# A Minibinder for FabZ, One Candidate at a Time

The target was FabZ, the 3-hydroxyacyl-[acyl-carrier-protein] dehydratase, from a Bacteroidota bacterium. FabZ catalyzes a dehydration step in bacterial fatty acid synthesis. The binder was a minibinder of 64 residues. The structures and outcomes below are all computed, not measured: they are plausible predictions from a structural model that no experiment has confirmed.

Target sequence: MIKKPPFDIYADPIYDINQIKAILPHRSPFLLVDKVLEMSEGHIVAQKNVTMDEPFFQGHFPDEPLMPGVLLVEAMAQAGGIFVLNTVEEPHLYSTYFLKIYKVRFRAKVVPGDVVIFSIELTSPIKRGICSIRGEAFVGNKVVMEAELMAQITKNKQK

Starting binder sequence: QSLLAQLMSMNPDELFRLASEAQKEIYDNPDFEIDVEVPEEESGVPVFLFVLAALLEQVARRRR

Backbone model:
Amino acid sequence: MIKKPPFDIYADPIYDINQIKAILPHRSPFLLVDKVLEMSEGHIVAQKNVTMDEPFFQGHFPDEPLMPGVLLVEAMAQAGGIFVLNTVEEPHLYSTYFLKIYKVRFRAKVVPGDVVIFSIELTSPIKRGICSIRGEAFVGNKVVMEAELMAQITKNKQK
Amino acid sequence: QSLLAQLMSMNPDELFRLASEAQKEIYDNPDFEIDVEVPEEESGVPVFLFVLAALLEQVARRRR
């Protein structure tokens, strides 16, 4: 069951940006998760602040700046990746690869000044390195996007 | 040449513009839904490109 608002965005985060950078390979301007608010064996809650100076607002659209929904899906996938990598003892030895992204629905626009909360739950036990998750993105009480994702946890081959 | 291959060759500003235009058309259709399977050989491609390709294909079908 997806955790619902309210979320305490001013509490000390479970992961700050430096801890996120230690887990995920993504970097600016494509690292889209600012902090992790909650994490358990079955869920993660992550946050993205949306600001007017982001590159995806440049020239699109001067009168109605909108965060592209495909980047909301990317941000949700990154939050899911943090969750998936946290299920193993040495996350830096693993990578996540998304196999399926489905039931993606865009419910409302996201604009500069919004704080987006990604609430993601594990939908079945992890088996053979396959992780199935479902997520909802919130601005305040409003669901702005939802999706289901399937990821594979794979050990890196670096020696 | 596939739509995904075309998207992979675009600069970010072009990609963001396409995504923004397509997304505006979606908000008027509450039944709009995207489903994407990622082939194993393309698992390194960013998620948003697969989702964008699916989005653009659905928008093109609606204009028929």

The site on the target combined a helical surface (Pro55 to Ala77), a strand running from Tyr97 to Phe106, and nearby loops including Phe61, Leu66 to Pro68, and Lys103. Much of it was greasy, with basic residues such as Lys100 and Arg105 along the strand.

The binder met this site with three elements. Its second helix carried Phe16, Gln23, Ile26 and Tyr27, which lay near target residues such as Leu71, Pro68 and Phe106. Its strand, Ile34 to Val38, paired backbone to backbone with the target strand. Its third helix set Val47, Phe48, Val51 and Leu52 against the target helix around Val70 and Glu74.

Each candidate was built from the best design so far and compared with it.

## 1. F32L + F48W

Phe32, in the loop before the binder's strand, made only marginal contact with the target's Val104 and Arg105. Phe48, on the third helix, packed against the target's Val70, Leu71 and Glu74, and its backbone hydrogen-bonded to Glu74.

Together the two mutations were predicted to improve binding, and both were carried forward. Leu32 remained marginal, and Trp48 kept the contacts of Phe48. The larger aromatic surface of Trp may have suited this mostly greasy patch, but the pair was not separated, so neither mutation can claim the gain.

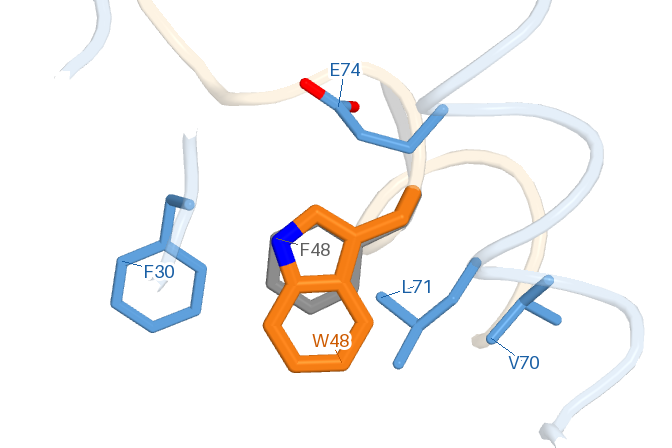
F48W on the binder, with the old side chain in gray, the new one in orange, and the target's Phe30, Val70, Leu71 and Glu74 in blue. In every panel, a dashed line is a polar contact in that particular model; a bond that most other predictions lack is treated as absent in the text.

## 2. D35F + E37D

Both residues sat on the binder's strand. The side chain of Asp35 hydrogen-bonded to the backbone of the target's Lys103 and lay against Tyr102, while Glu37 packed on Lys100.

The predicted effect was negative, and the best design so far was retained. Phe35 still touched Tyr102 but lost the hydrogen bond to Lys103, which a hydrocarbon ring cannot make. Asp37 formed a salt bridge with Lys100, so that swap at least preserved the charge pairing. Losing the polar group at position 35 is the likelier cause, though the mutations were tested together.

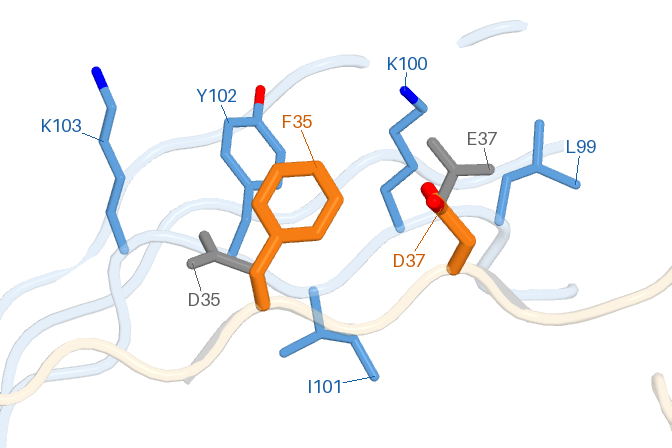
D35F and E37D on the binder strand, with the target's Leu99, Lys100, Ile101, Tyr102 and Lys103.

## 3. A19M + L52I

Ala19, on the second helix, rested against the target's Pro68. Leu52, on the third helix, packed on Val70.

This combination was predicted to be strongly deleterious, and it was not adopted. Met19 actually reached more of the target, touching Val70 and Leu71 as well as Pro68, and Ile52 stayed on Val70. The listed contacts therefore do not explain the size of the loss. One possibility is that the much larger Met crowded a spot that Ala filled comfortably, but the role of L52I remains unknown.

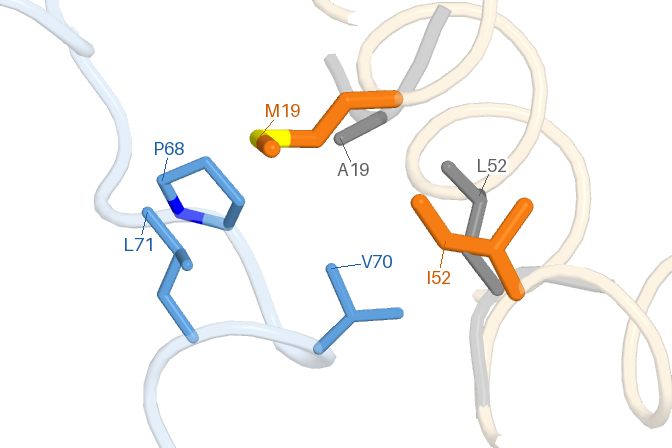
A19M and L52I on the binder, with the target's Pro68, Val70 and Leu71.

## 4. K24R

Lys24, on the second helix, had no lasting contact with the target in the best design so far.

Replacing it with Arg was predicted to be neutral, and Lys24 was kept. Arg24 did pack on the target's Phe61, yet this brought no clear benefit. Both side chains are long and positively charged, so the exchange was probably too conservative to matter much.

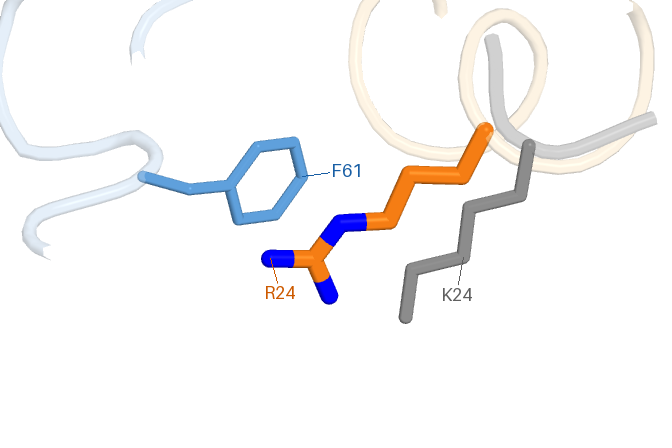
K24R on the binder's second helix, with the target's Phe61.

## 5. V38I

Val38, near the end of the binder's strand, packed on the target's Phe98 and Leu99 and shared backbone hydrogen bonds with Leu99.

This single mutation was predicted to be beneficial, and Ile38 was carried forward. The backbone pairing with Leu99 survived, as did the packing on Phe98, although side-chain packing on Leu99 was no longer seen. The contacts do not account for the gain directly; the slightly larger greasy side chain may simply have filled the space near Phe98 better.

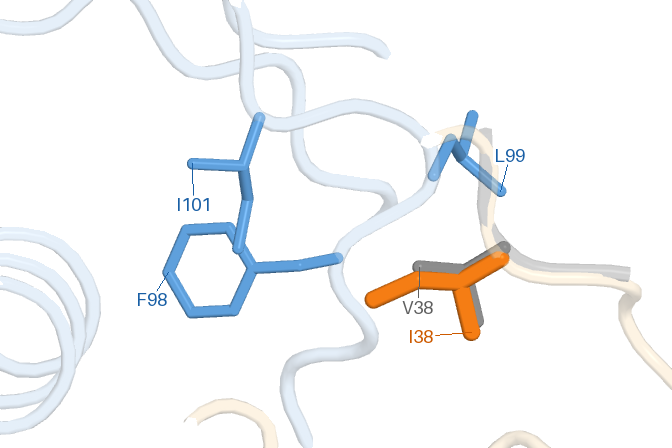
V38I on the binder strand, with the target's Phe98, Leu99 and Ile101.

## 6. D35S

This candidate returned to Asp35, whose side chain bonded to the backbone of the target's Lys103 and lay beside Tyr102.

Serine there was predicted to be harmless, with no meaningful change in binding, so Asp35 stayed. Ser35 preserved both the hydrogen bond to Lys103 and the contact with Tyr102. This suggests that a small polar side chain was sufficient at this position and that a full negative charge was not essential.

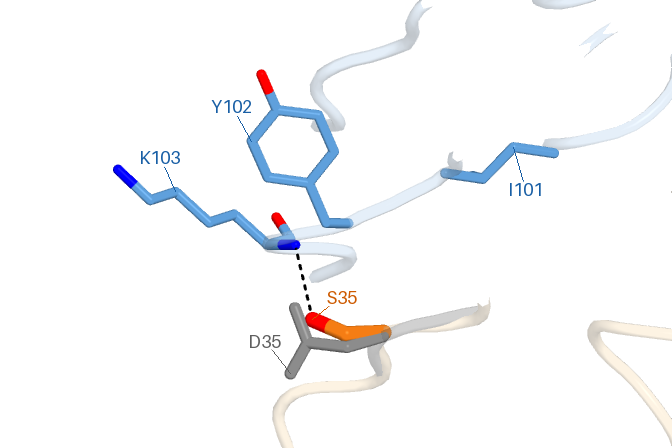
D35S on the binder strand, with the target's Ile101, Tyr102 and Lys103.

## 7. Q23S

Gln23, on the second helix, packed on the target's Pro68, and its side chain hydrogen-bonded to the backbone of Gly69.

The shorter Ser left predicted binding about where it was, and Gln23 was retained. Ser23 gave up the packing on Pro68 but still bonded to the backbone of Gly69. Keeping that polar link may have offset the smaller contact surface.

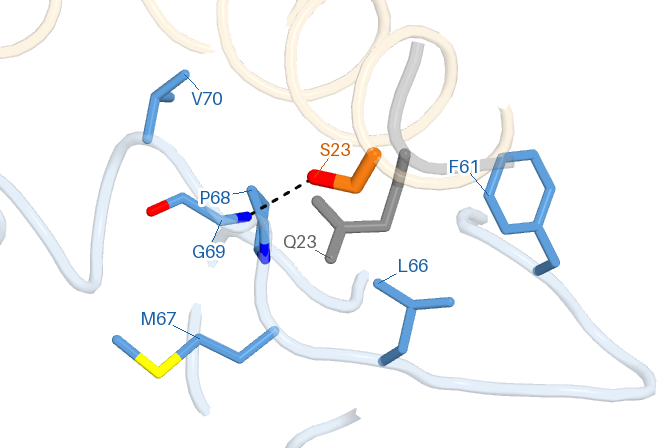
Q23S on the binder's second helix, with the target's Phe61, Leu66, Met67, Pro68, Gly69 and Val70.

## 8. E33Y

Glu33, in the loop leading into the strand, packed on the target's Lys103 and formed a salt bridge with Arg105.

Tyrosine here was predicted to impair binding, and the mutation was dropped. Tyr33 touched both basic residues and hydrogen-bonded to Arg105, so local contact was not lacking. Elsewhere, however, Ala19 lost its contact with Pro68, and Tyr27 lost its hydrogen bond to the backbone of Ala108. The bulky ring may have fitted this loop less well than Glu, although the contacts do not prove it.

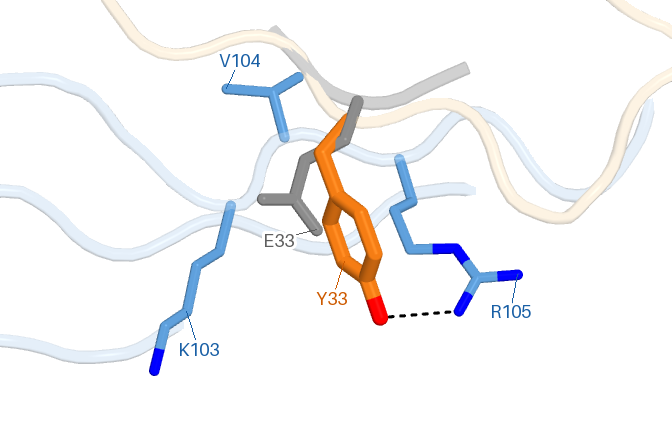
E33Y in the binder loop, with the target's Lys103, Val104 and Arg105.

## 9. I34L + L52Y

Ile34 opened the binder's strand, pairing through its backbone with the target's Lys103 and Val104 and packing on Val104 and Phe106. Leu52 packed on Val70 from the third helix.

The predicted effect was negative, and neither mutation was kept. Leu34 reproduced every contact of Ile34, whereas Tyr52 had only a weak hold on Val70. Tyr27 also lost its links to Ala108. A larger, more polar side chain at position 52 may have suited greasy Val70 poorly, but the two changes were never separated.

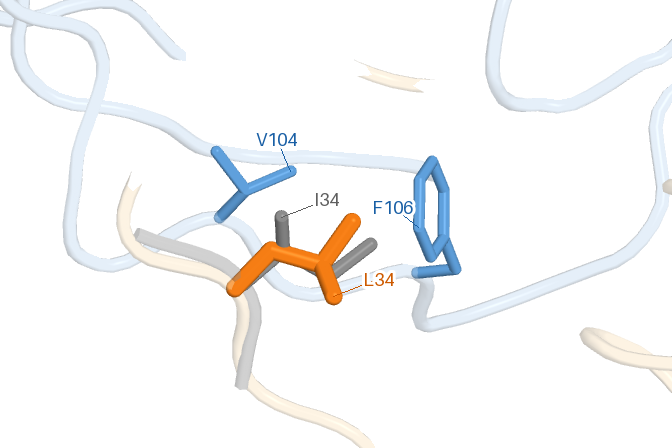
I34L on the binder strand, with the target's Val104 and Phe106.

## 10. I26W + L32N

Ile26, on the second helix, packed on the target's Phe106. Leu32, carried forward from the first candidate, lay at the edge of Val104 and Arg105.

The pair was predicted to be harmful, and the best design so far stood. Trp26 still packed on Phe106, and Asn32 remained as peripheral as Leu32 had been. Contact between Ala19 and Pro68 disappeared. Trp may have been too large for its surroundings, but the contacts leave the cause open, and L32N could have contributed.

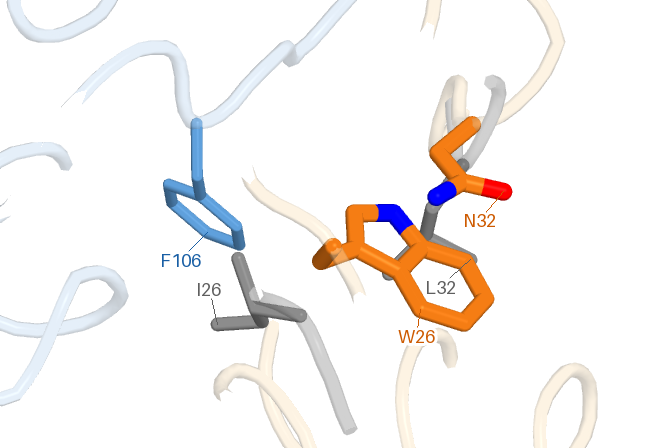
I26W and L32N on the binder, with the target's Phe106.

## 11. I26E + V47P

Ile26 again lay against the target's Phe106, while Val47, at the start of the third helix, packed on Ala77, Phe98 and Ile101.

Despite two seemingly drastic changes, predicted binding was about the same, and the original residues stayed. Glu26 and Pro47 each kept only slight contact with the target. In compensation, perhaps, Gln23 and Tyr27 moved onto Phe106. The result suggests that neither original side chain was indispensable, though offsetting effects within the pair cannot be excluded.

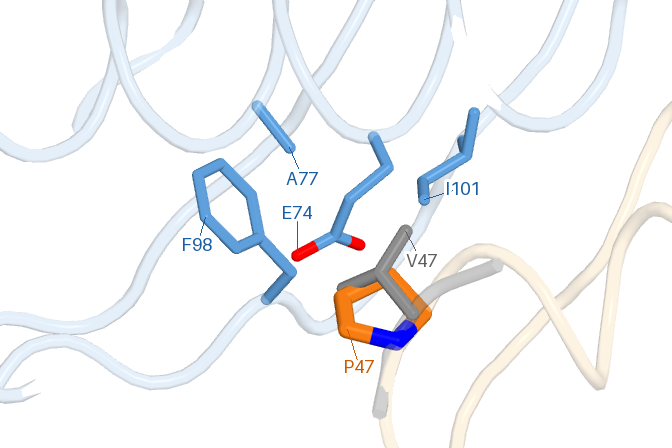
V47P on the binder's third helix, with the target's Glu74, Ala77, Phe98 and Ile101.

## 12. V36F + V51A

Val36, in the middle of the binder's strand, shared backbone hydrogen bonds with the target's Ile101. Val51, on the third helix, packed on Val70 and Val73.

The two mutations together were predicted to be beneficial, and both were carried forward. Phe36 kept the backbone pairing and added side-chain packing on Ile101, while the smaller Ala51 still touched Val70 and Val73. Greater greasy contact with Ile101 is a reasonable explanation, but the pair shares the credit.

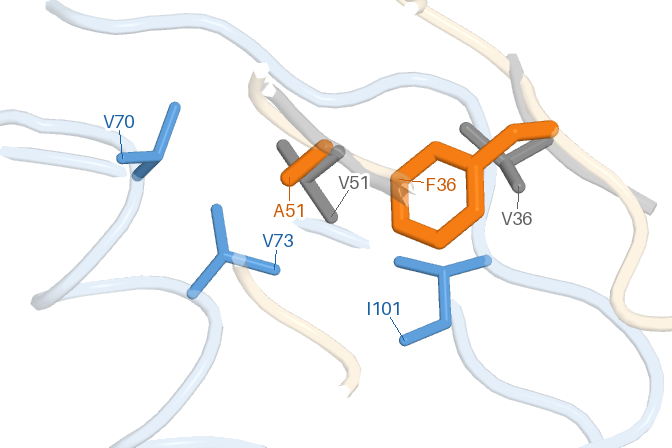
V36F and V51A on the binder, with the target's Val70, Val73 and Ile101.

## 13. K24R + S43R

Lys24 still lacked a steady partner on the target. Ser43, in the loop after the strand, packed on the target's Tyr97.

This candidate was predicted to be neutral, so neither Arg was adopted. Arg24 again packed on Phe61, and Arg43 held its place on Tyr97 while gaining a hydrogen bond to Gln152. Meanwhile, the salt bridge between the binder's Asp31 and the target's Arg105 was lost, which may have cancelled any advantage.

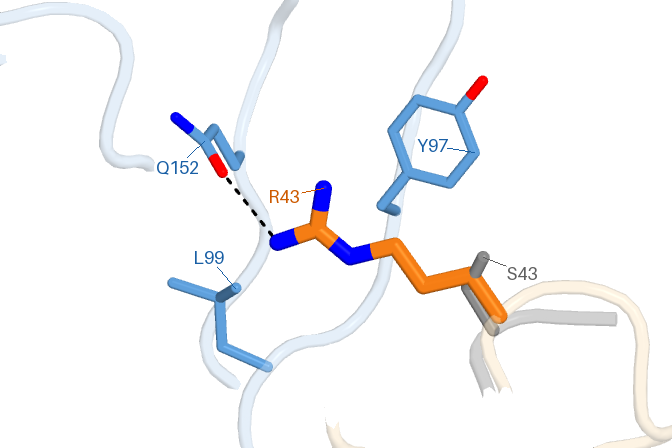
S43R in the binder loop, with the target's Tyr97, Leu99 and Gln152.

## 14. Q23Y + I34F

Gln23 now hydrogen-bonded to the backbone of the target's Met67 and packed on Pro68. Ile34 paired with the backbone of Val104 and packed on Val104 and Phe106.

The predicted effect was negative, and both original residues remained. Tyr23 made broader contact, including with Phe106, and hydrogen-bonded to the backbone of Ala108. But Tyr27 lost its own bond to that same backbone, so one interaction seems to have replaced another. Phe34 kept the packing of Ile34. More contact did not mean better predicted binding, and the cause cannot be assigned to either mutation.

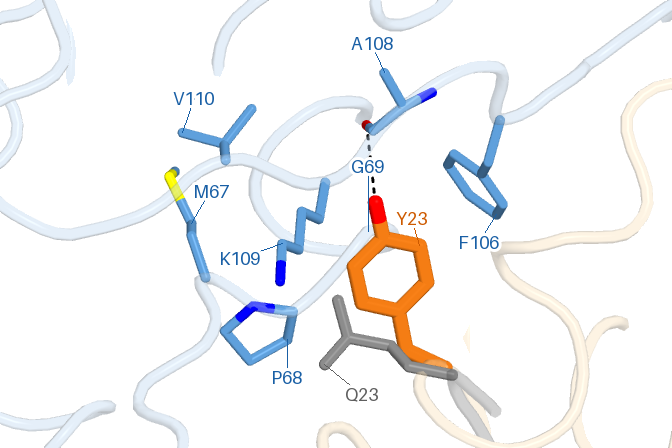
Q23Y on the binder's second helix, with the target's Met67, Pro68, Gly69, Phe106, Ala108, Lys109 and Val110.

## 15. R17K + V47I

Arg17, on the second helix, packed on the target's His60. Val47 hydrogen-bonded through its backbone to Glu74 and packed on Ala77.

These conservative swaps were predicted to be harmless but brought no improvement, so the best design so far was unchanged. Lys17 stayed on His60. Ile47 kept the backbone bond and shifted its packing to Phe98 and Ile101. Similar charge at one position and similar greasiness at the other probably explain the small effect.

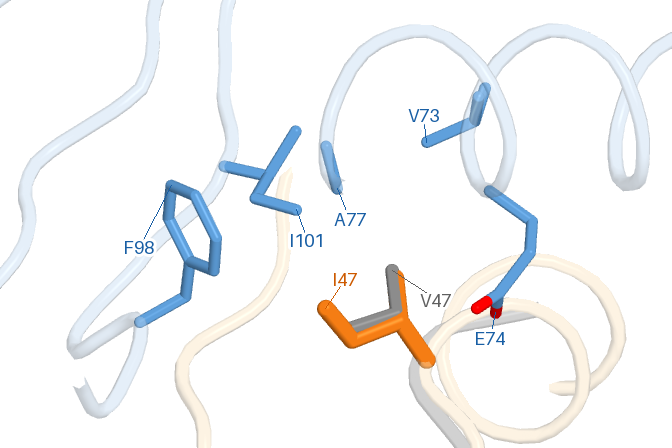
V47I on the binder's third helix, with the target's Val73, Glu74, Ala77, Phe98 and Ile101.

## 16. E33I + F36V

Glu33 packed on the target's Arg105. Phe36, carried forward earlier, paired with the backbone of Ile101 and packed on its side chain.

Binding was predicted to be impaired, and both mutations were rejected. Ile33 touched Lys103 and Arg105 but offered these basic residues no polar group. Val36 kept its pairing and still touched Ile101, with a smaller side chain. Either change could have caused the loss, though the result is consistent with Phe being favored at position 36.

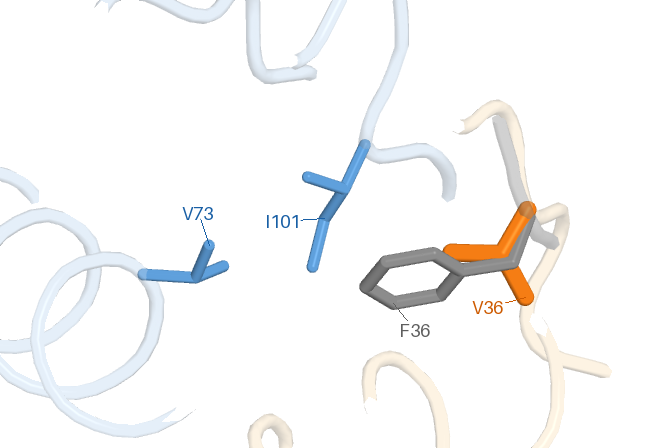
F36V on the binder strand, with the target's Val73 and Ile101.

## 17. R17N + E33Q

Arg17 again packed on the target's His60, and Glu33 on Arg105.

Predicted binding was essentially unchanged, and the original pair was kept. Asn17 both packed on and hydrogen-bonded to His60. Gln33 touched Lys103 and Arg105 and hydrogen-bonded to Arg105, while Asp31 lost its salt bridge with that residue. Gln is close to Glu in size and remains polar, which may be why losing the charge cost little.

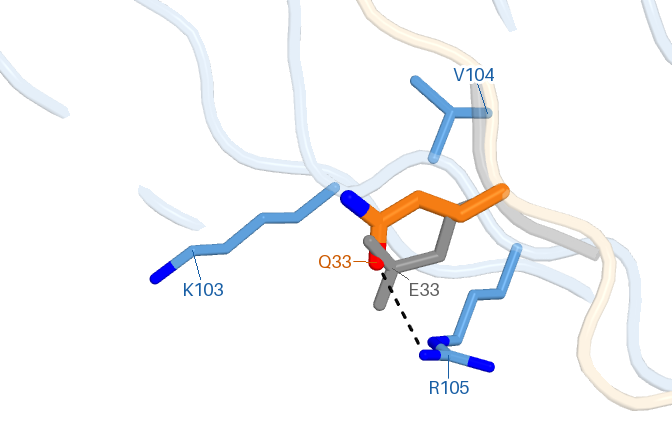
E33Q in the binder loop, with the target's Lys103, Val104 and Arg105.

## The final design

The best design overall was the one reached with V36F + V51A. It combined F32L, V36F, V38I, F48W and V51A, and was predicted to bind far better than the starting design.

Final binder sequence: QSLLAQLMSMNPDELFRLASEAQKEIYDNPDLEIDFEIPEEESGVPVWLFALAALLEQVARRRR

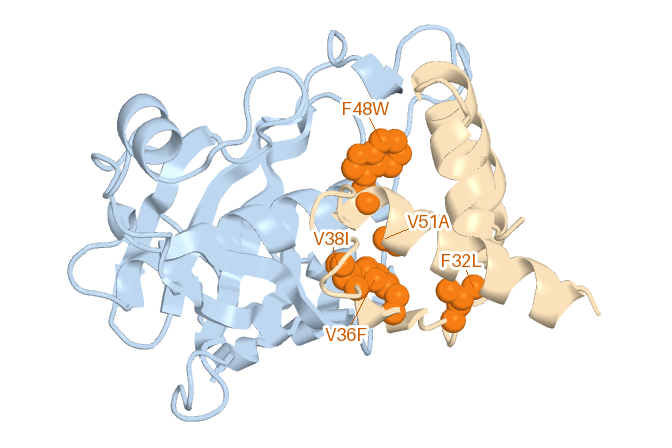
The whole final complex, with the target in pale blue, the binder in pale orange, and side chains that differ from the start as orange spheres.

## What this target wants from a binder

The predictions favor a strand that pairs with the target's Leu99 to Val104 and carries greasy side chains at positions 36 and 38. Ile38 has the clearest support, since it was tested alone. Phe36 improved the design alongside V51A, and its reversal accompanied a loss alongside E33I, so its support is good but indirect. At position 34, Ile is the safest choice: Leu and Phe both appeared in weaker candidates, always with a partner mutation.

Between these greasy positions, residue 35 should be small and polar. Asp and Ser both bonded to the backbone of Lys103, while Phe could not and appeared in a weaker candidate. At position 33, facing Arg105, Glu or Gln is favored over Tyr or Ile.

On the third helix, Trp48 is favored against Val70, Leu71 and Glu74, and Ala51 is compatible with Val70 and Val73, though each arrived with a partner. Leu52 is best left alone, since both candidates that changed it were worse. Position 47 tolerated Val, Ile and even Pro.

On the second helix, Ala19 should probably stay small, because the candidate with Met19 fell furthest, though it also carried L52I. Gln or Ser suits position 23 better than Tyr appeared to, and Trp is a doubtful choice at position 26. Positions 17 and 24 accepted the similar or polar replacements tried, so they offer room for change but little predicted gain.

The broader lesson is to match side chains to their surroundings rather than to pursue contact for its own sake. Several larger residues touched more of the target and were still predicted to bind less well.